# Designing a minibinder for Maturase K

The target is Maturase K from Rotaria.

Target sequence: MNRNARKLELNMALRVLPIFNPLNDYHIYHINQSTSSILLHNLIEQSRKTTRFTIDTEDDYYTRRPALIQIEFIQCQSIVLLIEVHHLPQATSVIFWLIRSLVKIILNLSNCIYSWGNGENELNKFISCGLFSSKQLKQINNIDIQKLF

Starting binder: MRRLDDRKFYVVFQDDDGELRVRKATPEENAIARRLLSLDGDAGYSYRKDGRQYAVIPEEFADPEDFDDDDDFVNIQVDQ

Every structure and binding outcome here is a computer prediction, and none has been measured in the lab.

## Step 1: D71N

Problem: Would the D71N variant bind less well than the starting design?

Solution: No, it is predicted to bind about as well, so the starting design remains the current lead. Neither side chain at this binder loop position makes lasting contact. The binder resettles, bringing Ala62 and Phe67 against target Trp97, while its Asp63 loses a salt bridge to target Lys104.

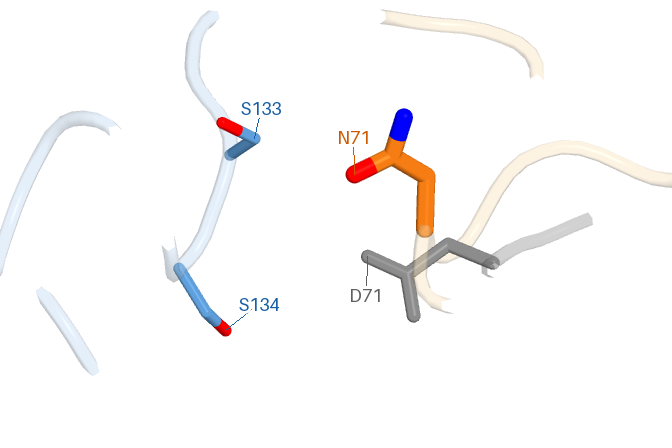
D71N near target Ser133 and Ser134, with the old side chain gray, the new one orange and target residues blue. Throughout, dashed lines are the polar contacts of just the one model drawn; the discussion ignores those that don't recur across predictions.

## Step 2: A62I

Problem: Is A62I likely to hurt the interaction?

Solution: No, it is predicted to help, and it joins the lead. The binder's loop alanine makes no consistent contact, whereas isoleucine just reaches target Trp97. A larger nonpolar group plausibly suits that broad aromatic ring, though the contact is light.

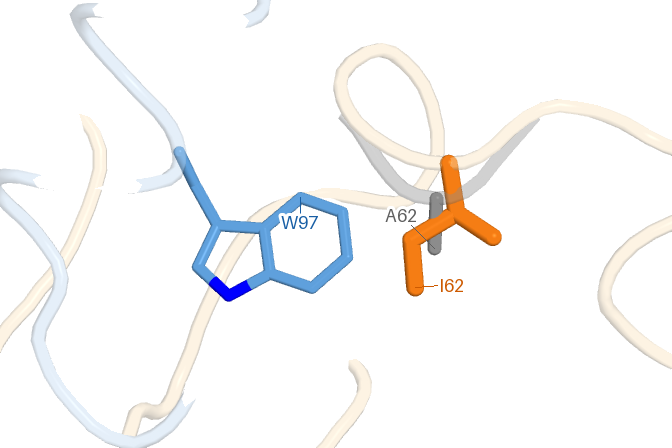
A62I beside target Trp97.

## Step 3: S46D

Problem: Any binding benefit from S46D?

Solution: Yes, a predicted benefit, and the mutation is kept. On the binder's third strand, aspartate hydrogen bonds to the backbone of target Val94, as serine did, while binder Val12 leaves target Ala91. A charged carboxylate may be the better acceptor, but the contacts alone don't explain the gain.

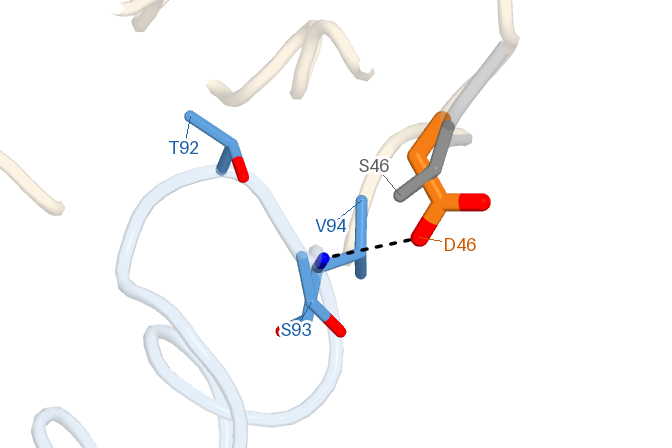
S46D with target Thr92, Ser93 and Val94.

## Step 4: V78L

Problem: What's the binding outcome of V78L?

Solution: No meaningful shift is predicted, and the lead keeps valine. In the binder's tail, valine only skims the target, while the longer leucine rests against its Phe96, Trp97 and Gly130. Binder Val12 regains target Ala91, but binder Asp79 loses a backbone hydrogen bond to target Ser128, perhaps cancelling the gains.

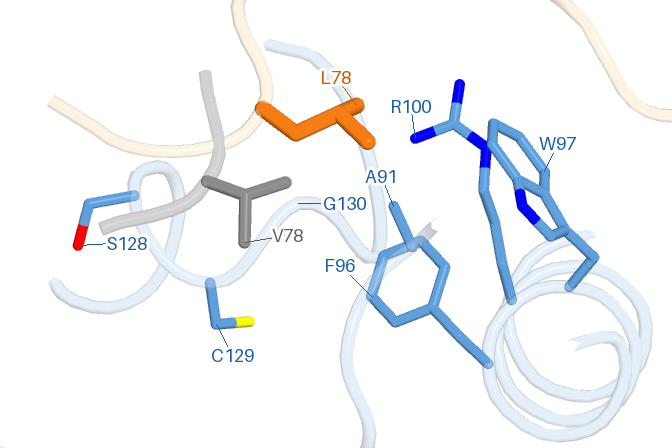
V78L among target Phe96, Trp97 and Gly130.

## Step 5: Q53S+F61Y+E65I+D66E

Problem: Would Q53S+F61Y+E65I+D66E bind less well than the current lead?

Solution: No, it is predicted to bind better, and all four carry forward. The binder's loop Tyr61 keeps phenylalanine's contacts with target Trp97, Leu98 and Ser101. Its strand position 53 gives up a hydrogen bond to target Thr92, and loop positions 65 and 66 lose salt bridges to target Lys135 and Arg100.

Meanwhile, binder Val78 settles against target Phe96, Trp97 and Gly130, although binder Asp79 loses its backbone bond to target Ser128. Nonpolar packing may outweigh the polar losses, but no single mutation can be credited.

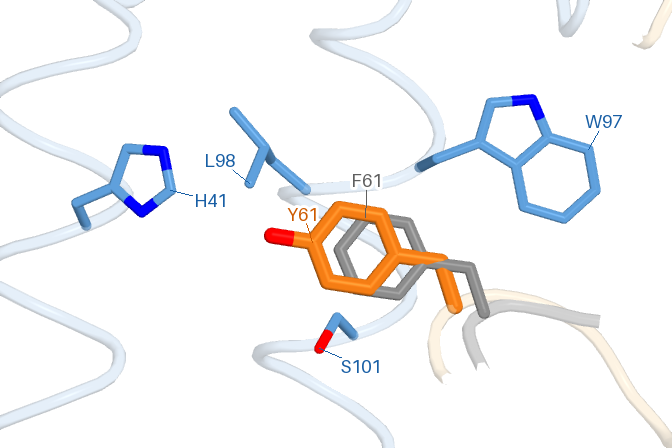
F61Y with target Trp97, Leu98 and Ser101.

## Step 6: V12M+A43S+I57V+D63S

Problem: Is V12M+A43S+I57V+D63S likely to weaken binding?

Solution: Yes, the prediction is far worse, and the lead stands. The variant cannot be placed reliably on the target. In the lead, the binder's strand residues Val12 and Ile57 touch target Trp97, its Asp63 pairs with target Lys104, and its Ala43 grazes target His41 and Val94. Any of these changes could matter.

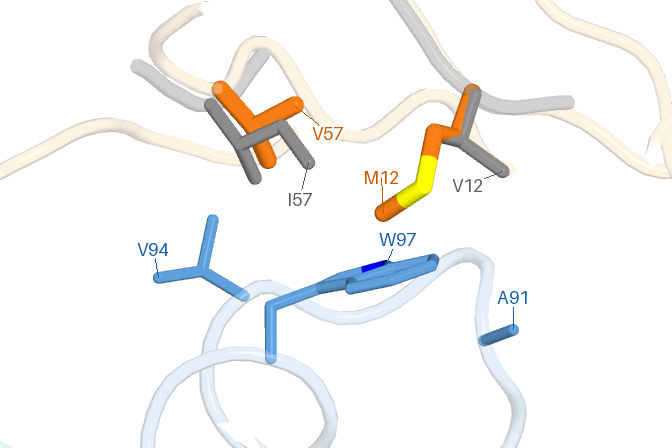
V12M and I57V near target Ala91, Val94 and Trp97, with the variant overlaid on the earlier pose.

## Step 7: V12L+G44M+V56F+Q80M

Problem: Does V12L+G44M+V56F+Q80M bring any benefit?

Solution: None. It's a large predicted liability and is dropped. The binder repositions, and its residue 12 trades target Trp97 for Thr92. Binder Met44 reaches target Val94 and Trp97, but Phe56 and Met80 find no regular partner. The hydrogen bonds from binder positions 80 and 46 to target Ser134 and Val94 disappear. The added bulk may prevent the earlier fit.

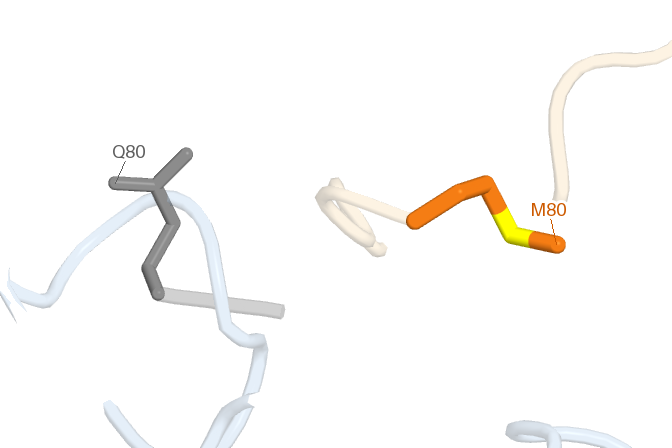
Q80M, with the old binder overlaid on the new pose and no target residue close enough to draw.

## Step 8: A43I+G44L+I57L+Y61R

Problem: How does binding fare with A43I+G44L+I57L+Y61R?

Solution: A large reduction is predicted, so the lead is unchanged. No dependable binding arrangement emerges. Arginine replaces the binder's aromatic ring beside target Trp97 and Leu98, its Ile57 contact with Trp97 is altered, and small loop residues near target Val94 grow bulky. Charge or crowding could be responsible.

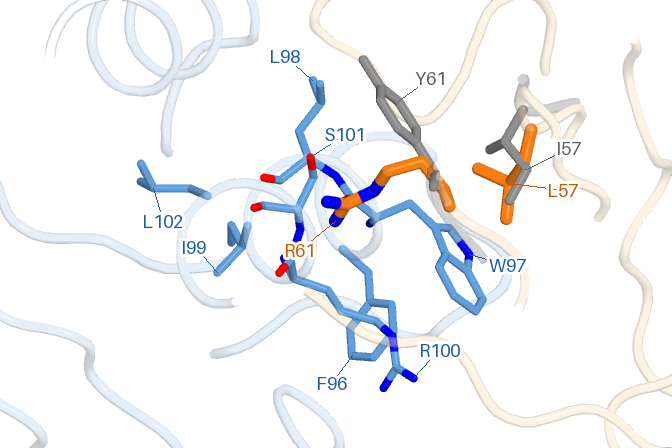
Y61R and I57L near target Trp97, Leu98 and Ser101, with the variant overlaid on the earlier pose.

## Step 9: D63T

Problem: Would D63T bind less well than the current lead?

Solution: Yes, far less well in the prediction, so aspartate stays. Neutral threonine cannot keep this binder loop's salt bridge to target Lys104. The binder's tail also loses contacts with target Trp97, Gly130 and Ser128. Since the bridge vanished harmlessly in step 1, the wider loosening may matter as much as the charge.

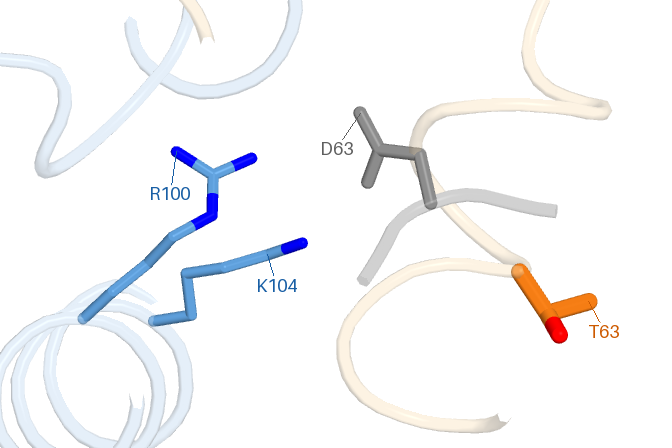
D63T near target Arg100 and Lys104.

## Step 10: V12L+I62S

Problem: Is V12L+I62S likely to hurt the interaction?

Solution: Yes, it is predicted to hurt badly and is set aside. Binder Leu12 still meets target Trp97, but Ser62 exchanges that contact for a backbone hydrogen bond to target Lys104. Binder Tyr61 also leaves Trp97, and binder Asp46 and Ala55 leave target Ser93. Thinner nonpolar cover on the tryptophan is a plausible cause.

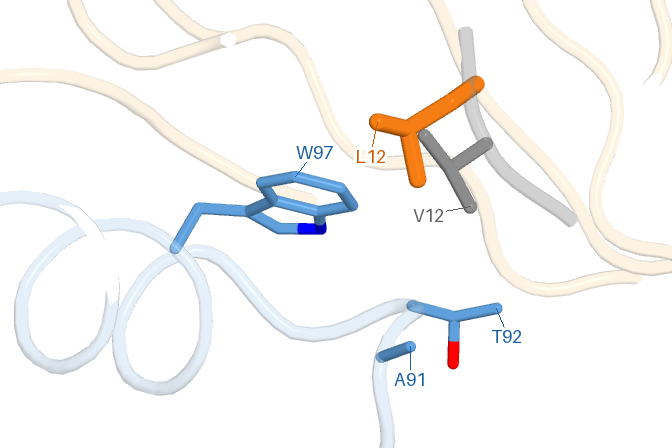
V12L with target Ala91, Thr92 and Trp97.

## Step 11: V12H

Problem: Anything to gain from V12H?

Solution: Nothing. It's a major predicted liability, and valine is retained. The variant has no convincing placement on the target. Compact valine on the binder's first strand lies against target Trp97, where a larger, polar histidine probably fits poorly.

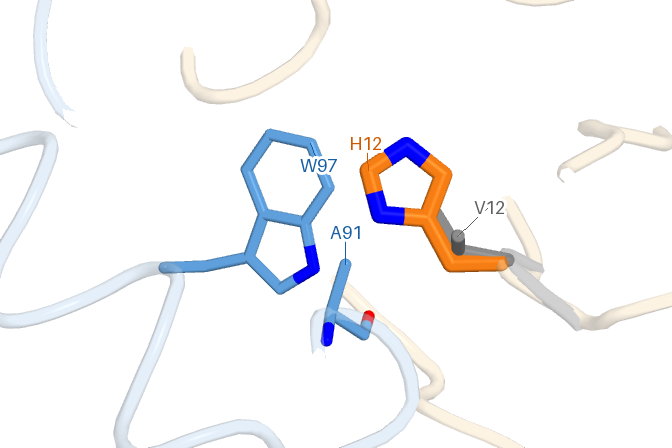
V12H near target Ala91 and Trp97, with the variant overlaid on the earlier pose.

## Step 12: F13W+Y54F+I62V+D79N

Problem: What's the binding outcome of F13W+Y54F+I62V+D79N?

Solution: A steep predicted reduction, leaving the lead as it was. The binder's strand positions 13 and 54 still brush target Thr92, its Val62 keeps target Trp97, and its Asn79 adds a backbone hydrogen bond to target Ser128.

Elsewhere, binder Glu66 pairs with target Arg100, but binder Asp63 loses target Lys104, and binder Val78 leaves target Phe96 and Trp97. These losses may outweigh the new bonds.

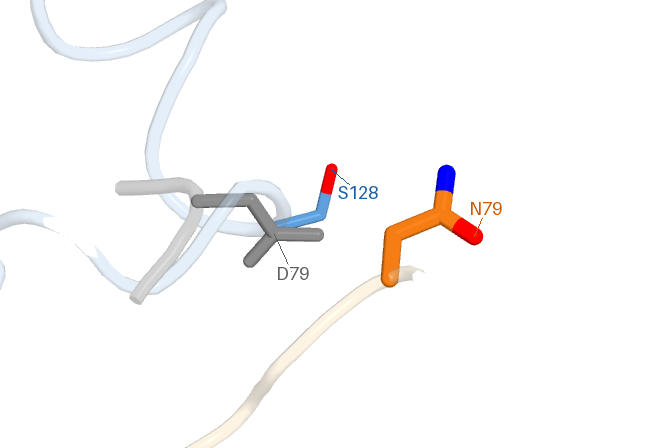
D79N beside target Ser128, with the old binder overlaid on the new pose.

## Step 13: V12A+Q14K+A55F+D79E

Problem: Would V12A+Q14K+A55F+D79E bind less well than the current lead?

Solution: Yes, it is predicted to be much weaker and is discarded. Its position on the target is uncertain. Shrinking binder Val12 could leave a gap at target Trp97, while phenylalanine could crowd target Thr92 and Ser93, where the binder's strand residue Ala55 sits. Neither effect can be separated from the changes at 14 and 79.

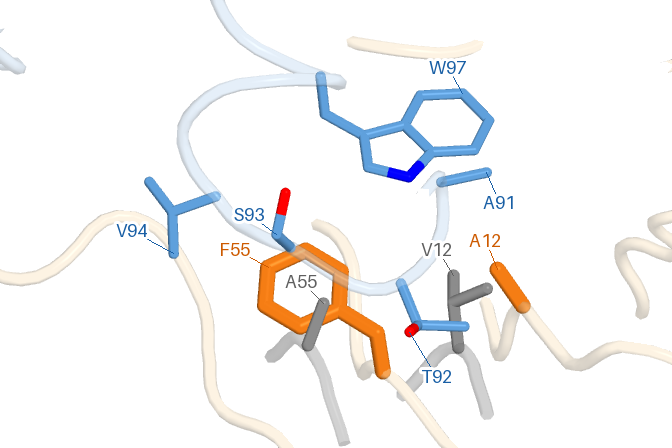
A55F and V12A with target Thr92, Ser93 and Trp97.

## Step 14: I76M

Problem: Is I76M likely to weaken binding?

Solution: Yes, the predicted loss is large, so isoleucine stays. Ile76 in the binder's tail leans on target Trp97, but methionine finds no stable contact. The binder moves, and its Val78 leaves target Phe96, Trp97 and Gly130. The stiffer, branched isoleucine may hold the tail in place.

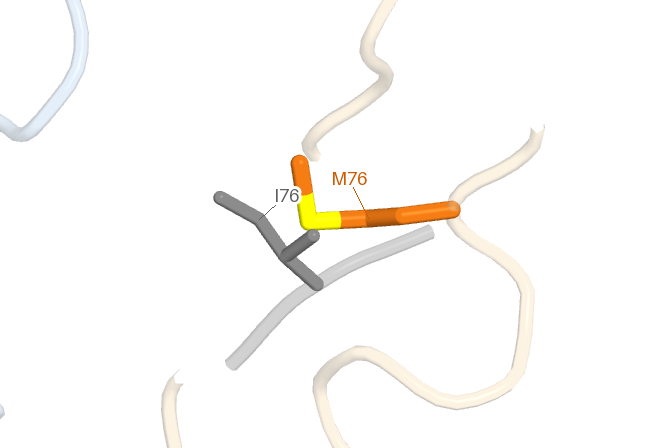
I76M, with the old binder overlaid on the new pose and no target residue near enough to show.

## Step 15: Q14K+V78L

Problem: Any binding benefit from Q14K+V78L?

Solution: Yes, a predicted benefit, and both enter the lead. The binder's strand residue 14 still grazes target Gln90 and Thr92, and its Leu78 keeps target Phe96, Trp97 and Gly130. Binder Asp79 moves from target Ser128 to Ile127 and takes over backbone bonding to Ser134 from binder Gln80.

The tail may sit better this way. V78L alone was neutral in an earlier lead, so the credit cannot be assigned.

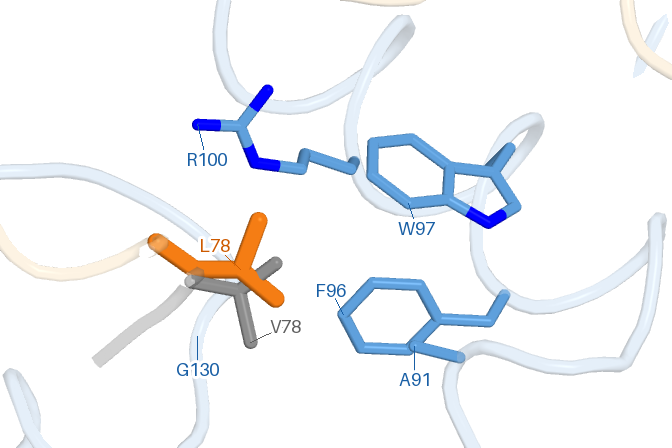
V78L against target Phe96, Trp97 and Gly130.

## Step 16: K14L+D42T+I57V+L78I

Problem: What happens to binding with K14L+D42T+I57V+L78I?

Solution: A large reduction is predicted, and none is kept. Binder Val57 still touches target Trp97, but Ile78 loses it, despite a new backbone hydrogen bond to target Arg100. Binder Leu14 slips off target Gln90, and position 42 swaps target Ser37 for His41. Binder Asp79 also loses its backbone-to-backbone bond with target Ser134, so a displaced tail may contribute.

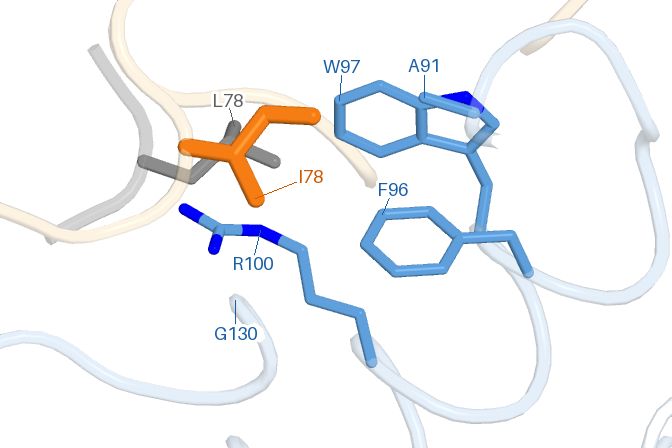
L78I with target Phe96, Trp97, Arg100 and Gly130.

## Step 17: A43H+Y45F+L78N+D79V

Problem: Would A43H+Y45F+L78N+D79V bind less well than the current lead?

Solution: Yes, far less well by prediction, so the lead holds. Binder His43 sits closer against target His41, and Phe45 still skims target Val94. Polar Asn78, however, leaves the target's Phe96 and Trp97 rings. Binder Val79 reaches Phe96 but gives up target Ile127 and the hydrogen bonds to Ser134. The tail is the likeliest source of the loss.

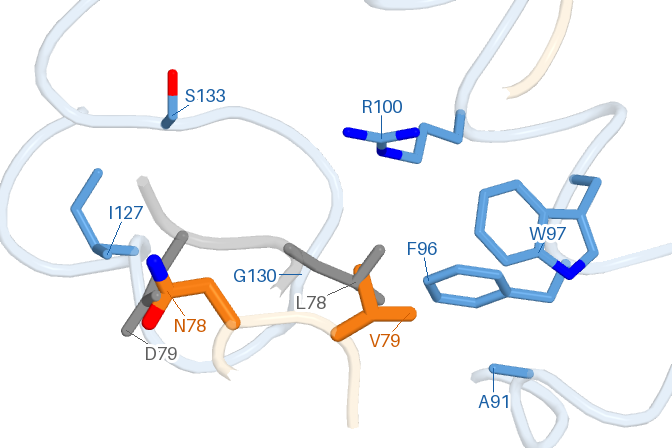
L78N and D79V near target Phe96, Trp97, Ile127 and Gly130.

## Step 18: D42L

Problem: Is D42L likely to hurt the interaction?

Solution: No, predicted binding stays about the same, and the lead keeps aspartate. This binder loop position trades a hydrogen bond to target Ser37 for nonpolar contact with target His41, apparently an even exchange.

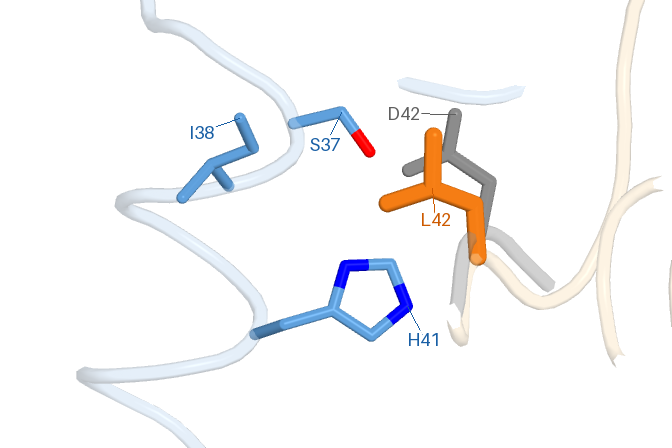
D42L with target Ser37, Ile38 and His41.

## The final design

The best design is the lead from step 15, carrying Q14K+S46D+Q53S+F61Y+A62I+E65I+D66E+V78L. It is predicted to bind far better than the start, with a confidently modelled interface.

Final binder: MRRLDDRKFYVVFKDDDGELRVRKATPEENAIARRLLSLDGDAGYDYRKDGRSYAVIPEEYIDPIEFDDDDDFVNIQLDQ

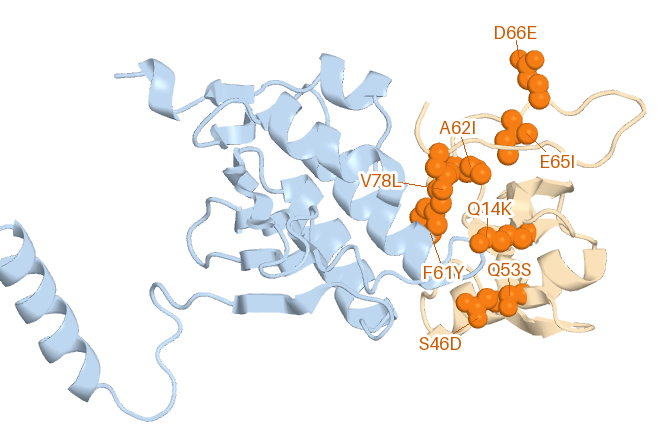
The final complex, with the target pale blue, the binder pale orange and side chains that differ from the start as orange spheres.

## What this target wants

The predictions favor nonpolar cover around the target's helical Trp97, supplied by binder Val12, Ile57, Tyr61, Ile62, Ile76 and Leu78, with Leu78 also reaching target Phe96. Shape appears to matter too: every variant replacing Val12 fares far worse, as does methionine at 76.

Around that center, they favor keeping a small Ala55 against target Thr92 and Ser93, and Leu20 against target Ala91. The favored polar anchors are binder aspartates: Asp46 at the target's Val94 backbone, Asp63 at its Lys104, and Asp79, whose backbone bonds to its Ser134. Binder positions 42 and 71 tolerate the single mutations tried, and the starting salt bridges from 65 and 66 appear dispensable.

The predictions argue against neutralizing binder Asp63 or loosening the tail. With less certainty, since most such mutations came in groups, they also argue against polar replacements around target Trp97 and extra bulk at binder positions 43, 44 and 55.